# Reading mutations in a minibinder against LasR

A glycine sits within a helix of the target site, leaving an opening where other residues would carry a side chain. Valines, a leucine and an isoleucine lie nearby, with charged residues around them. The target is LasR, a quorum-sensing transcriptional regulator from Pseudomonadaceae, and the binder is a 70-residue miniprotein. All structures and effects described here are predictions from a model, and none has been checked by experiment.

Target sequence: MYDFSELLTATSLTEWFSKLVRLSASVNAEQVLFALKKEKLAPNDNAIILSTYPSEWRQKYDENGYASVDPVVQKSFASALPILWDRSIYETFEQLAFYEEAAAYGLIQGITLPLHGPGGETGLLSFKFTLSDRMNYTKNIERYQPIASLLRDYAISSSTALLKLDQKQKVNLTRREYEVLKWCAVGKTAWETSIILSCSEATINFHLKNVRRKYGVDSKGLAVVRAIQGGDIII

Starting binder: MKRKRKILEIKKQPYPKDADFDDLEEEFNKLEEYAESISEFDGFDFDEDNVEVRVYGNFLWIVIRFRSKR

The two are predicted to dock like this:
Amino acid sequence: MYDFSELLTATSLTEWFSKLVRLSASVNAEQVLFALKKEKLAPNDNAIILSTYPSEWRQKYDENGYASVDPVVQKSFASALPILWDRSIYETFEQLAFYEEAAAYGLIQGITLPLHGPGGETGLLSFKFTLSDRMNYTKNIERYQPIASLLRDYAISSSTALLKLDQKQKVNLTRREYEVLKWCAVGKTAWETSIILSCSEATINFHLKNVRRKYGVDSKGLAVVRAIQGGDIII
Amino acid sequence: MKRKRKILEIKKQPYPKDADFDDLEEEFNKLEEYAESISEFDGFDFDEDNVEVRVYGNFLWIVIRFRSKR
């Protein structure tokens, strides 16, 4: 038996999302996507997106602006009701082309729960099921939709509280600081990073000094820990 | 012409990404002290900035790197 209230105990987005992914087993989810922006009119580049979807698909989706084509996104804006992933919701030529691309990544059977928070927060929580024949897919929807709706309620409540805390504690890395720290996280030295980024080693060390200051730590290794646990870098 | 130093790496068991930071910091600092002590004994230089954290999936690995003395 899963305890959905454990989402309320998370102290970072990384911890929170790890709990959500584990709890999604209660709804037979193979993959999970959570997207939330603070207000309906807020810019999309302020949205939080946490996902176990293939990173290649996530990059393609964002680069091609697929949010403007994806009918699930528009339906999530308009309603709080669950959206069952079904070919029939893809009607225009562009939507059908998008459907075929999503199918190449297996992202065609699942359910999306719109998120509408009391502070005007707007988003969605999607659960992708393991692909199955039509009869088993229908049974999965009937069995898991009520449980997924409950998990959605805990997810929106816990995430909004956590995002208020994260805003006060979030470290804002510059683009260069982000790049430098990512290379540190895969084991590159300052010298190796200087070669990769085509700048001096002194420039890399300057960025690392600022990163250590921003995280309040004495070493770049501990800065990597803080950045990973705070969701400030993604490897 | 510069001679490339040998590099020795010691990896600790991985830690979950959600492990308590204070516990990770304590372990990190102990490993840093240990690595400094053995580098002097075993003929390797220790650079205190070469204790790294590497990320693989949901795990954090603390890695200690040494360079051979010239």

That glycine is target Gly221. The starting binder meets the helix containing it with its own first helix (Phe21, Glu25, Phe28) and its second and third strands (Val53, Val55, Leu60), while a binder loop reaches target Gln229. Each mutant is built from and compared with the incumbent, the best design so far. Mutations always refer to the binder.

## Lys17Arg/Phe21Ile

What happens with arginine in the loop and isoleucine in the first helix?

Prediction: Affinity falls, and the starting design stays. Lys17 lies against target Ile228 and makes a backbone hydrogen bond to Gln229, while Phe21 covers target Leu222, Val225 and Arg226. The mutant cannot be placed reliably. Isoleucine may be too short to span that patch, but either mutation could be responsible.

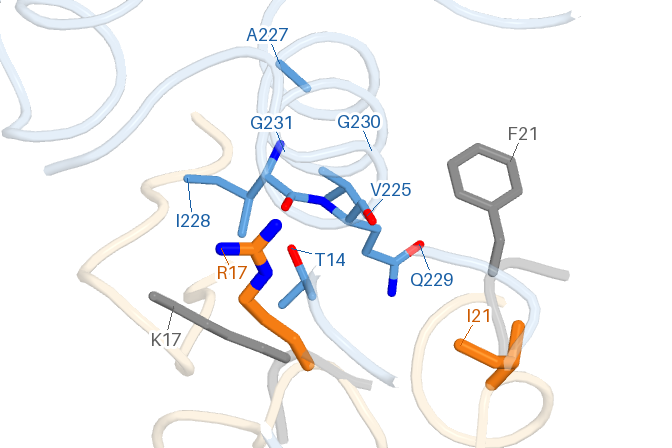
Phe21Ile and Lys17Arg near target Val225, Ile228 and Gln229, with old side chains gray, new ones orange and target residues blue. These views use one predicted model apiece and draw its polar contacts as dashes; a bond that most other predictions lack is treated as absent in the text.

## Phe28Val

How does valine compare with phenylalanine at this helix position?

Prediction: Valine comes out behind and is dropped. Phe28 rests on target Ser219, Gly221 and Leu222, and without it the model finds no convincing pose. A broad ring can lie close to the backbone that a glycine exposes, whereas valine probably cannot reach.

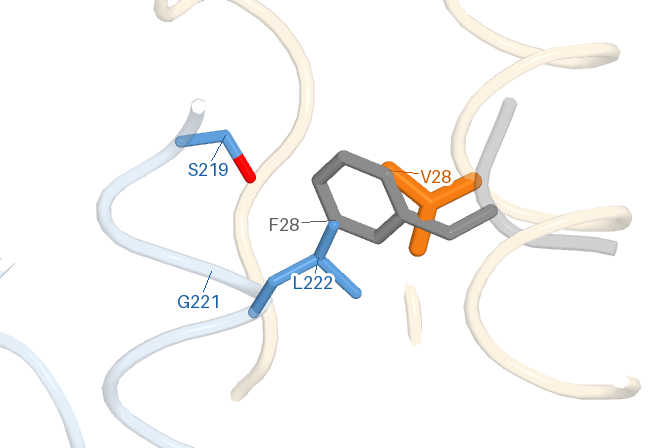
Phe28Val with target Ser219, Gly221 and Leu222.

## Leu24Ile

What does moving the side-chain branch do in the first helix?

Prediction: Affinity rises, and Ile24 joins the incumbent. Leu24 only grazes target Val225 and Gln229, but isoleucine settles against Val225. The two side chains are equal in size and similarly hydrophobic, so the gain probably comes from shape.

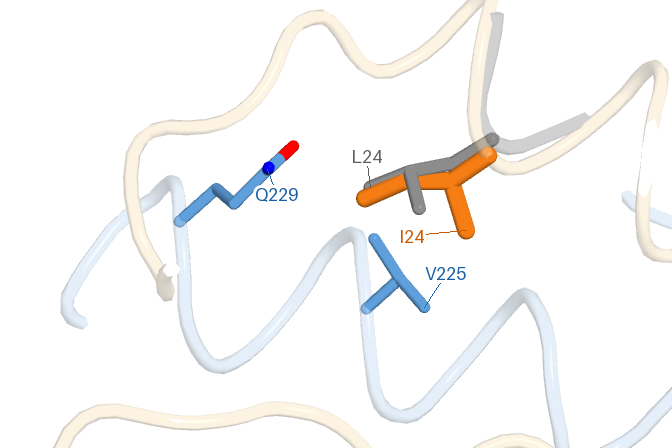
Leu24Ile with target Val225 and Gln229.

## Phe21His/Leu60Met

What follows from histidine in the helix and methionine in the third strand?

Prediction: Affinity is much lower, so the incumbent stands. Phe21 covers target Leu222, Val225 and Arg226, and Leu60 touches target Val225 and Ile228. No dependable pose remains. A smaller, more polar ring and a more flexible chain may both loosen the packing around Val225, though their effects cannot be separated.

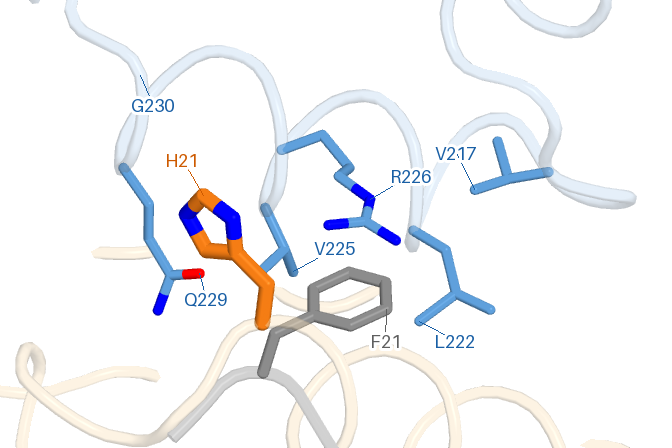
Phe21His with target Leu222, Val225 and Arg226.

## Lys2Arg/Lys17Phe

How does the binder fare when these loop lysines become arginine and phenylalanine?

Prediction: The mutant comes out ahead, and both mutations are kept. The pose shifts, and position 2 trades a salt bridge with target Glu201 for packing against target Trp191. Phe17 retains the contact with target Ile228 and the backbone hydrogen bond to Gln229. A ring plausibly suits Ile228 better than lysine does, but the credit belongs to the pair.

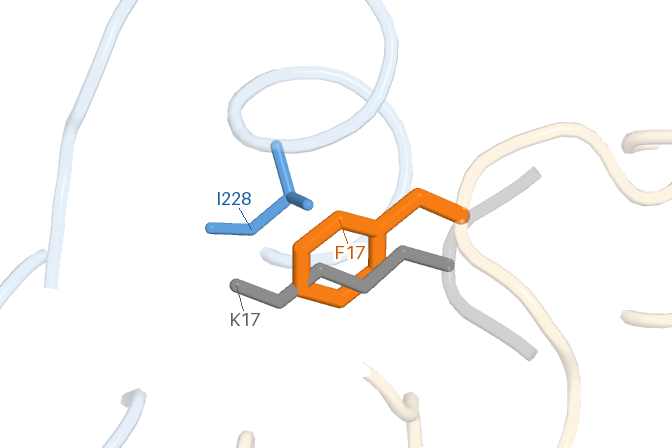
Lys17Phe with target Ile228.

## Val53Tyr

What is the effect of an aromatic side chain in the second strand?

Prediction: Affinity drops sharply, and Val53 stays. Valine nestles against target Gly221 and Val225, while the tyrosine mutant has no well-defined placement. The space here is probably too tight for a ring, which would hold the strand away from the target helix.

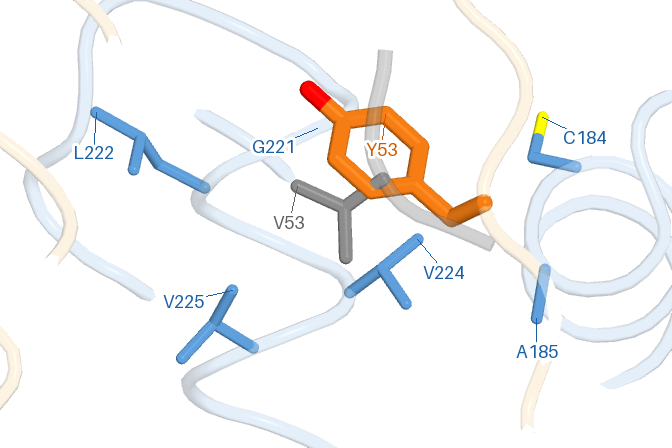
Val53Tyr with target Gly221, Val224 and Val225.

## Val55Ala

What changes when this strand valine is trimmed to alanine?

Prediction: Affinity is lower, and the mutant is set aside. The backbone hydrogen bond to target Ala185 survives, as does the contact with Ile228, but alanine no longer reaches target Ile235. This suggests that valine adds useful hydrophobic packing to what the backbone supplies.

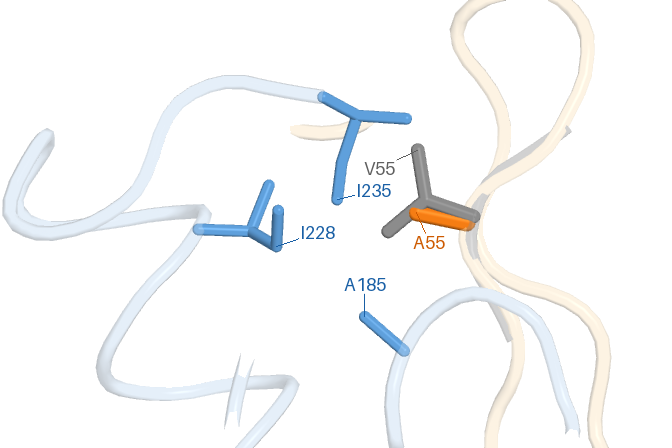
Val55Ala with target Ala185, Ile228 and Ile235.

## Arg2Tyr/Phe17Ile/Ile24Thr

How do two loop mutations combine with threonine in the helix?

Prediction: The mutant falls far behind and is discarded. In the incumbent, Arg2, Phe17 and Ile24 lie against target Trp191, Ile228 and Val225, respectively. With all of them changed, the model cannot settle on a pose. Threonine puts a hydroxyl beside a hydrophobic surface, which may hurt, but no single cause is established.

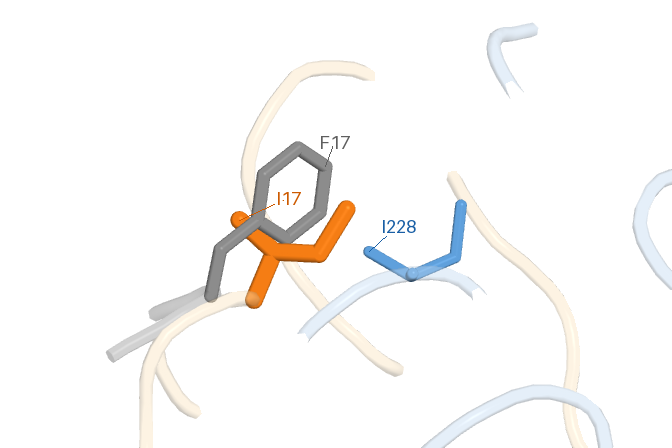
Phe17Ile with target Ile228.

## Asn29Arg/Arg67Glu

What comes of adding a positive charge in the helix and reversing one near the C-terminus?

Prediction: Affinity is higher, and this becomes the incumbent. Neither original residue has a lasting target contact. In the shifted pose, Arg29 forms a salt bridge with target Asp218, while Glu67 still has no steady partner. The bridge is the likeliest explanation, although Glu67 could help indirectly.

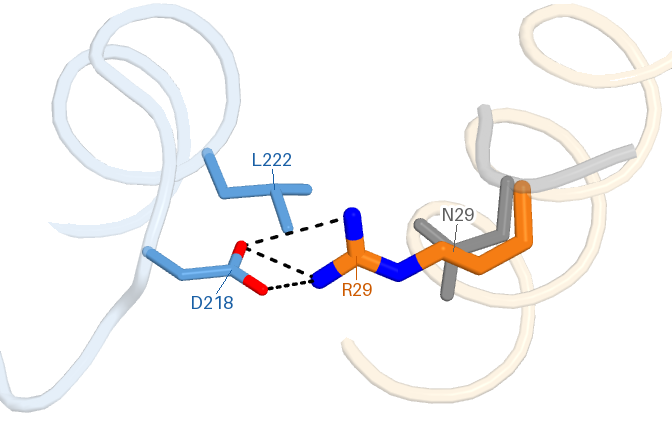
Asn29Arg with target Asp218 and Leu222.

## Val53Ala

How does a smaller side chain do at this strand position?

Prediction: Alanine comes out behind, so valine is retained. Val53 now touches target Gly221, Val224 and Val225, and alanine loses Val225. The pose also moves, breaking the contact of binder Phe28 with target Ser219 and the bridge from binder Arg29 to target Asp218. Together with the tyrosine mutant, this points to a space that fits valine closely.

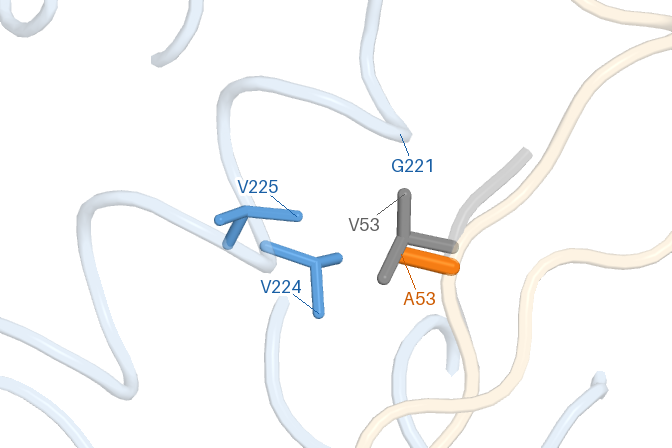
Val53Ala with target Gly221, Val224 and Val225.

## Arg5Asp/Phe28Leu

What do an acidic loop residue and a helix leucine do together?

Prediction: Affinity falls, and neither mutation is kept. Position 5 has no steady target contact in either form. Leu28 holds on to target Leu222 but gives up Ser219 and Gly221. Binder Asp49 and Leu60 also lose their packing on target Lys220 and Val225, respectively. The missing ring is the likely cause, as with Phe28Val, though the charge reversal may contribute.

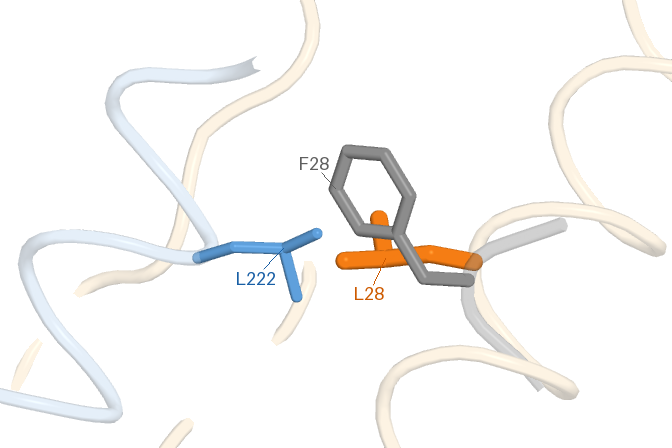
Phe28Leu with target Leu222.

## Phe17Ile

What does isoleucine do in this loop on its own?

Prediction: Affinity is lower, leaving Phe17 in place. The pose shifts, yet both residues touch target Ile228 and make the backbone hydrogen bond to Gln229. The contacts therefore do not explain the difference, though the ring may offer a broader packing surface.

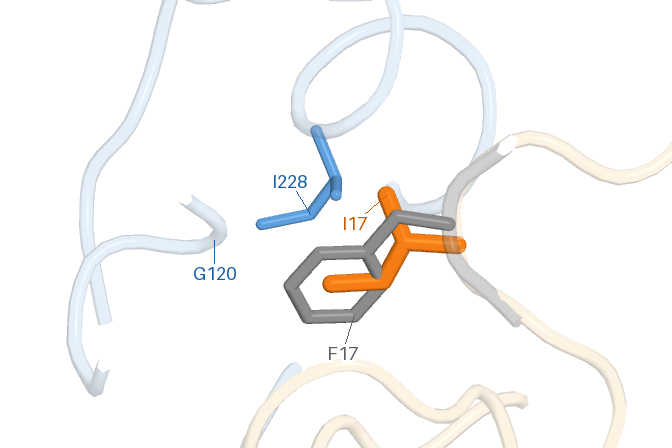
Phe17Ile with target Ile228 and Gly120.

## Glu25Thr/Val55Leu/Leu60Gln

What happens when the helix and both contacting strands change at once?

Prediction: Affinity falls steeply, and the incumbent is unchanged. Glu25 leans on target Leu222, Val55 on Ile228 and Ile235 beside its backbone bond to Ala185, and Leu60 on Val225 and Ile228. The mutant's placement is uncertain. Threonine may fall short, leucine may crowd its space, and glutamine brings an amide to a hydrophobic patch. Any of these could matter.

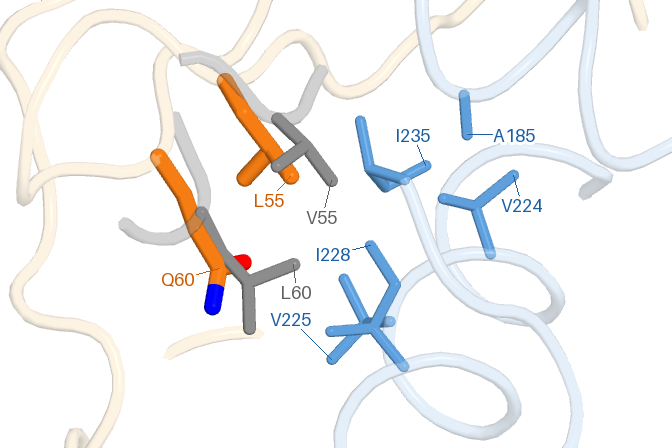
Val55Leu and Leu60Gln with target Ala185, Val225, Ile228 and Ile235.

## Phe17Met/Phe21Leu/Phe28Asp

How does the binder respond to methionine, leucine and aspartate in place of these rings?

Prediction: It comes out far behind, and the rings stay. They cover the target from Ile228 (Phe17) through Val225 (Phe21) to Gly221 (Phe28), and no trustworthy pose emerges without them. Asp28 probably suits that surface poorly and could be repelled by target Asp218, but the blame cannot be divided.

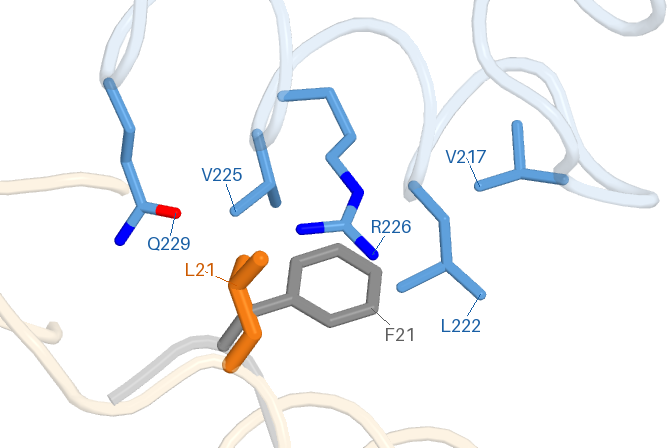
Phe21Leu with target Leu222, Val225 and Arg226.

## Phe17Met/Ala19Val/Phe21Leu

What if the same methionine and leucine are joined by valine in the loop?

Prediction: Affinity is much lower, and the mutant is rejected. Phe17 and Ala19 make backbone hydrogen bonds to target Gln229, next to the patch that Phe21 covers. Again the model cannot place the binder with confidence, even with Phe28 present. Losing the rings at 17 and 21 is the shared suspect, although branched Val19 might also distort the loop.

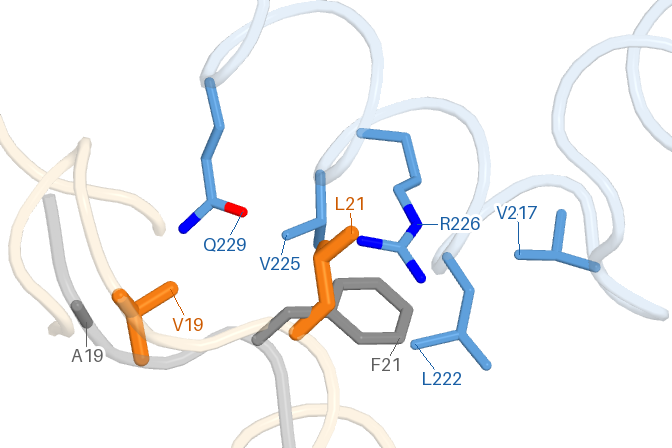
Phe21Leu and Ala19Val with target Leu222, Val225, Arg226 and Gln229.

## Ile7Pro/Phe21Tyr/Glu52Gln

What results from a loop proline, a helix tyrosine and a strand glutamine?

Prediction: Affinity rises, and all the mutations carry forward. Position 7 has no steady target contact before or after. Tyr21 preserves the packing on target Leu222, Val225 and Arg226, and Gln52 rests on target Gly187, which Glu52 only brushed. As the pose shifts, binder Glu48 meets target Lys220. Binder Asp49 exchanges packing on Lys220 for a salt bridge and gains contact with target Thr189. The benefit may lie in this rearrangement, which cannot be assigned to one mutation.

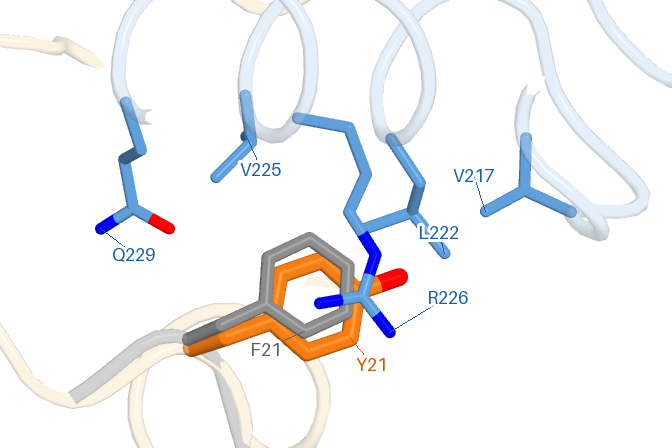
Phe21Tyr with target Leu222, Val225 and Arg226.

## Asn50Thr

What does threonine do in the loop before the second strand?

Prediction: The mutant comes out ahead and becomes the incumbent. Neither asparagine nor threonine holds a target contact. However, neighboring binder Asp49 gains a hydrogen bond to the backbone of target Ala190, while binder Glu48 stops packing on target Lys220. Threonine probably acts indirectly, by adjusting the loop's shape.

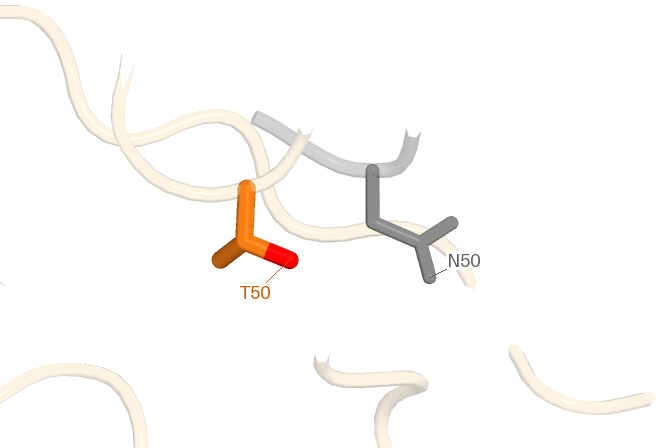
Asn50Thr, with no target residue close enough to be drawn.

## The resulting design

The best design overall carries Lys2Arg/Ile7Pro/Lys17Phe/Phe21Tyr/Leu24Ile/Asn29Arg/Asn50Thr/Glu52Gln/Arg67Glu. Its predicted affinity is far higher than that of the starting binder, and its interface is modelled with confidence.

Final binder: MRRKRKPLEIKKQPYPFDADYDDIEEEFRKLEEYAESISEFDGFDFDEDTVQVRVYGNFLWIVIRFESKR

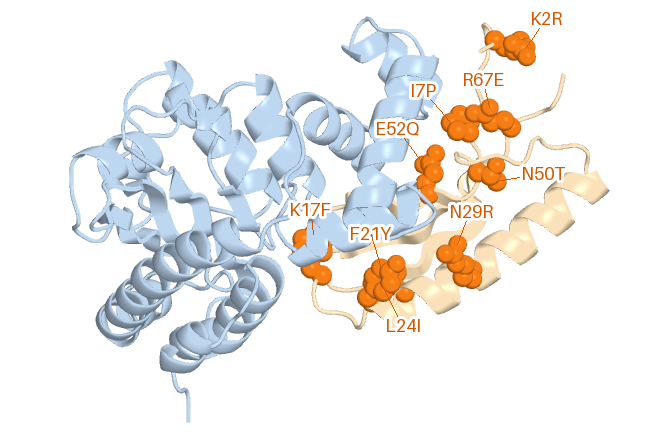
The whole final complex, with the target pale blue, the binder pale orange and side chains that differ from the start as orange spheres.

## What LasR wants from a binder

The predictions favor close hydrophobic packing along the target helix from Gly221 to Ile228. Binder positions 17, 21 and 28 do best with large aromatic side chains: phenylalanine against target Ile228, tyrosine or phenylalanine across Leu222, Val225 and Arg226, and phenylalanine over Gly221. The evidence is most direct at 17 and 28, since 21 never changes alone. Compact branched residues complete the surface, with Ile24 and Val53 against target Val225, and Val55 and Leu60 against target Ile228.

Around this core, the favored design makes backbone hydrogen bonds from binder positions 17 and 19 to target Gln229 and from 55 to target Ala185. It also pairs opposite charges: binder Arg29, Glu48, Asp49 and Arg65 meet target Asp218, Arg212, Lys220 and Glu192, respectively, although none of these bridges is tested in isolation.

The predictions argue against giving up the rings, trimming either strand valine to alanine, or placing a bulky aromatic at 53. Polar replacements at binder positions 24, 28 and 60 also call for caution, though they appear only alongside other mutations.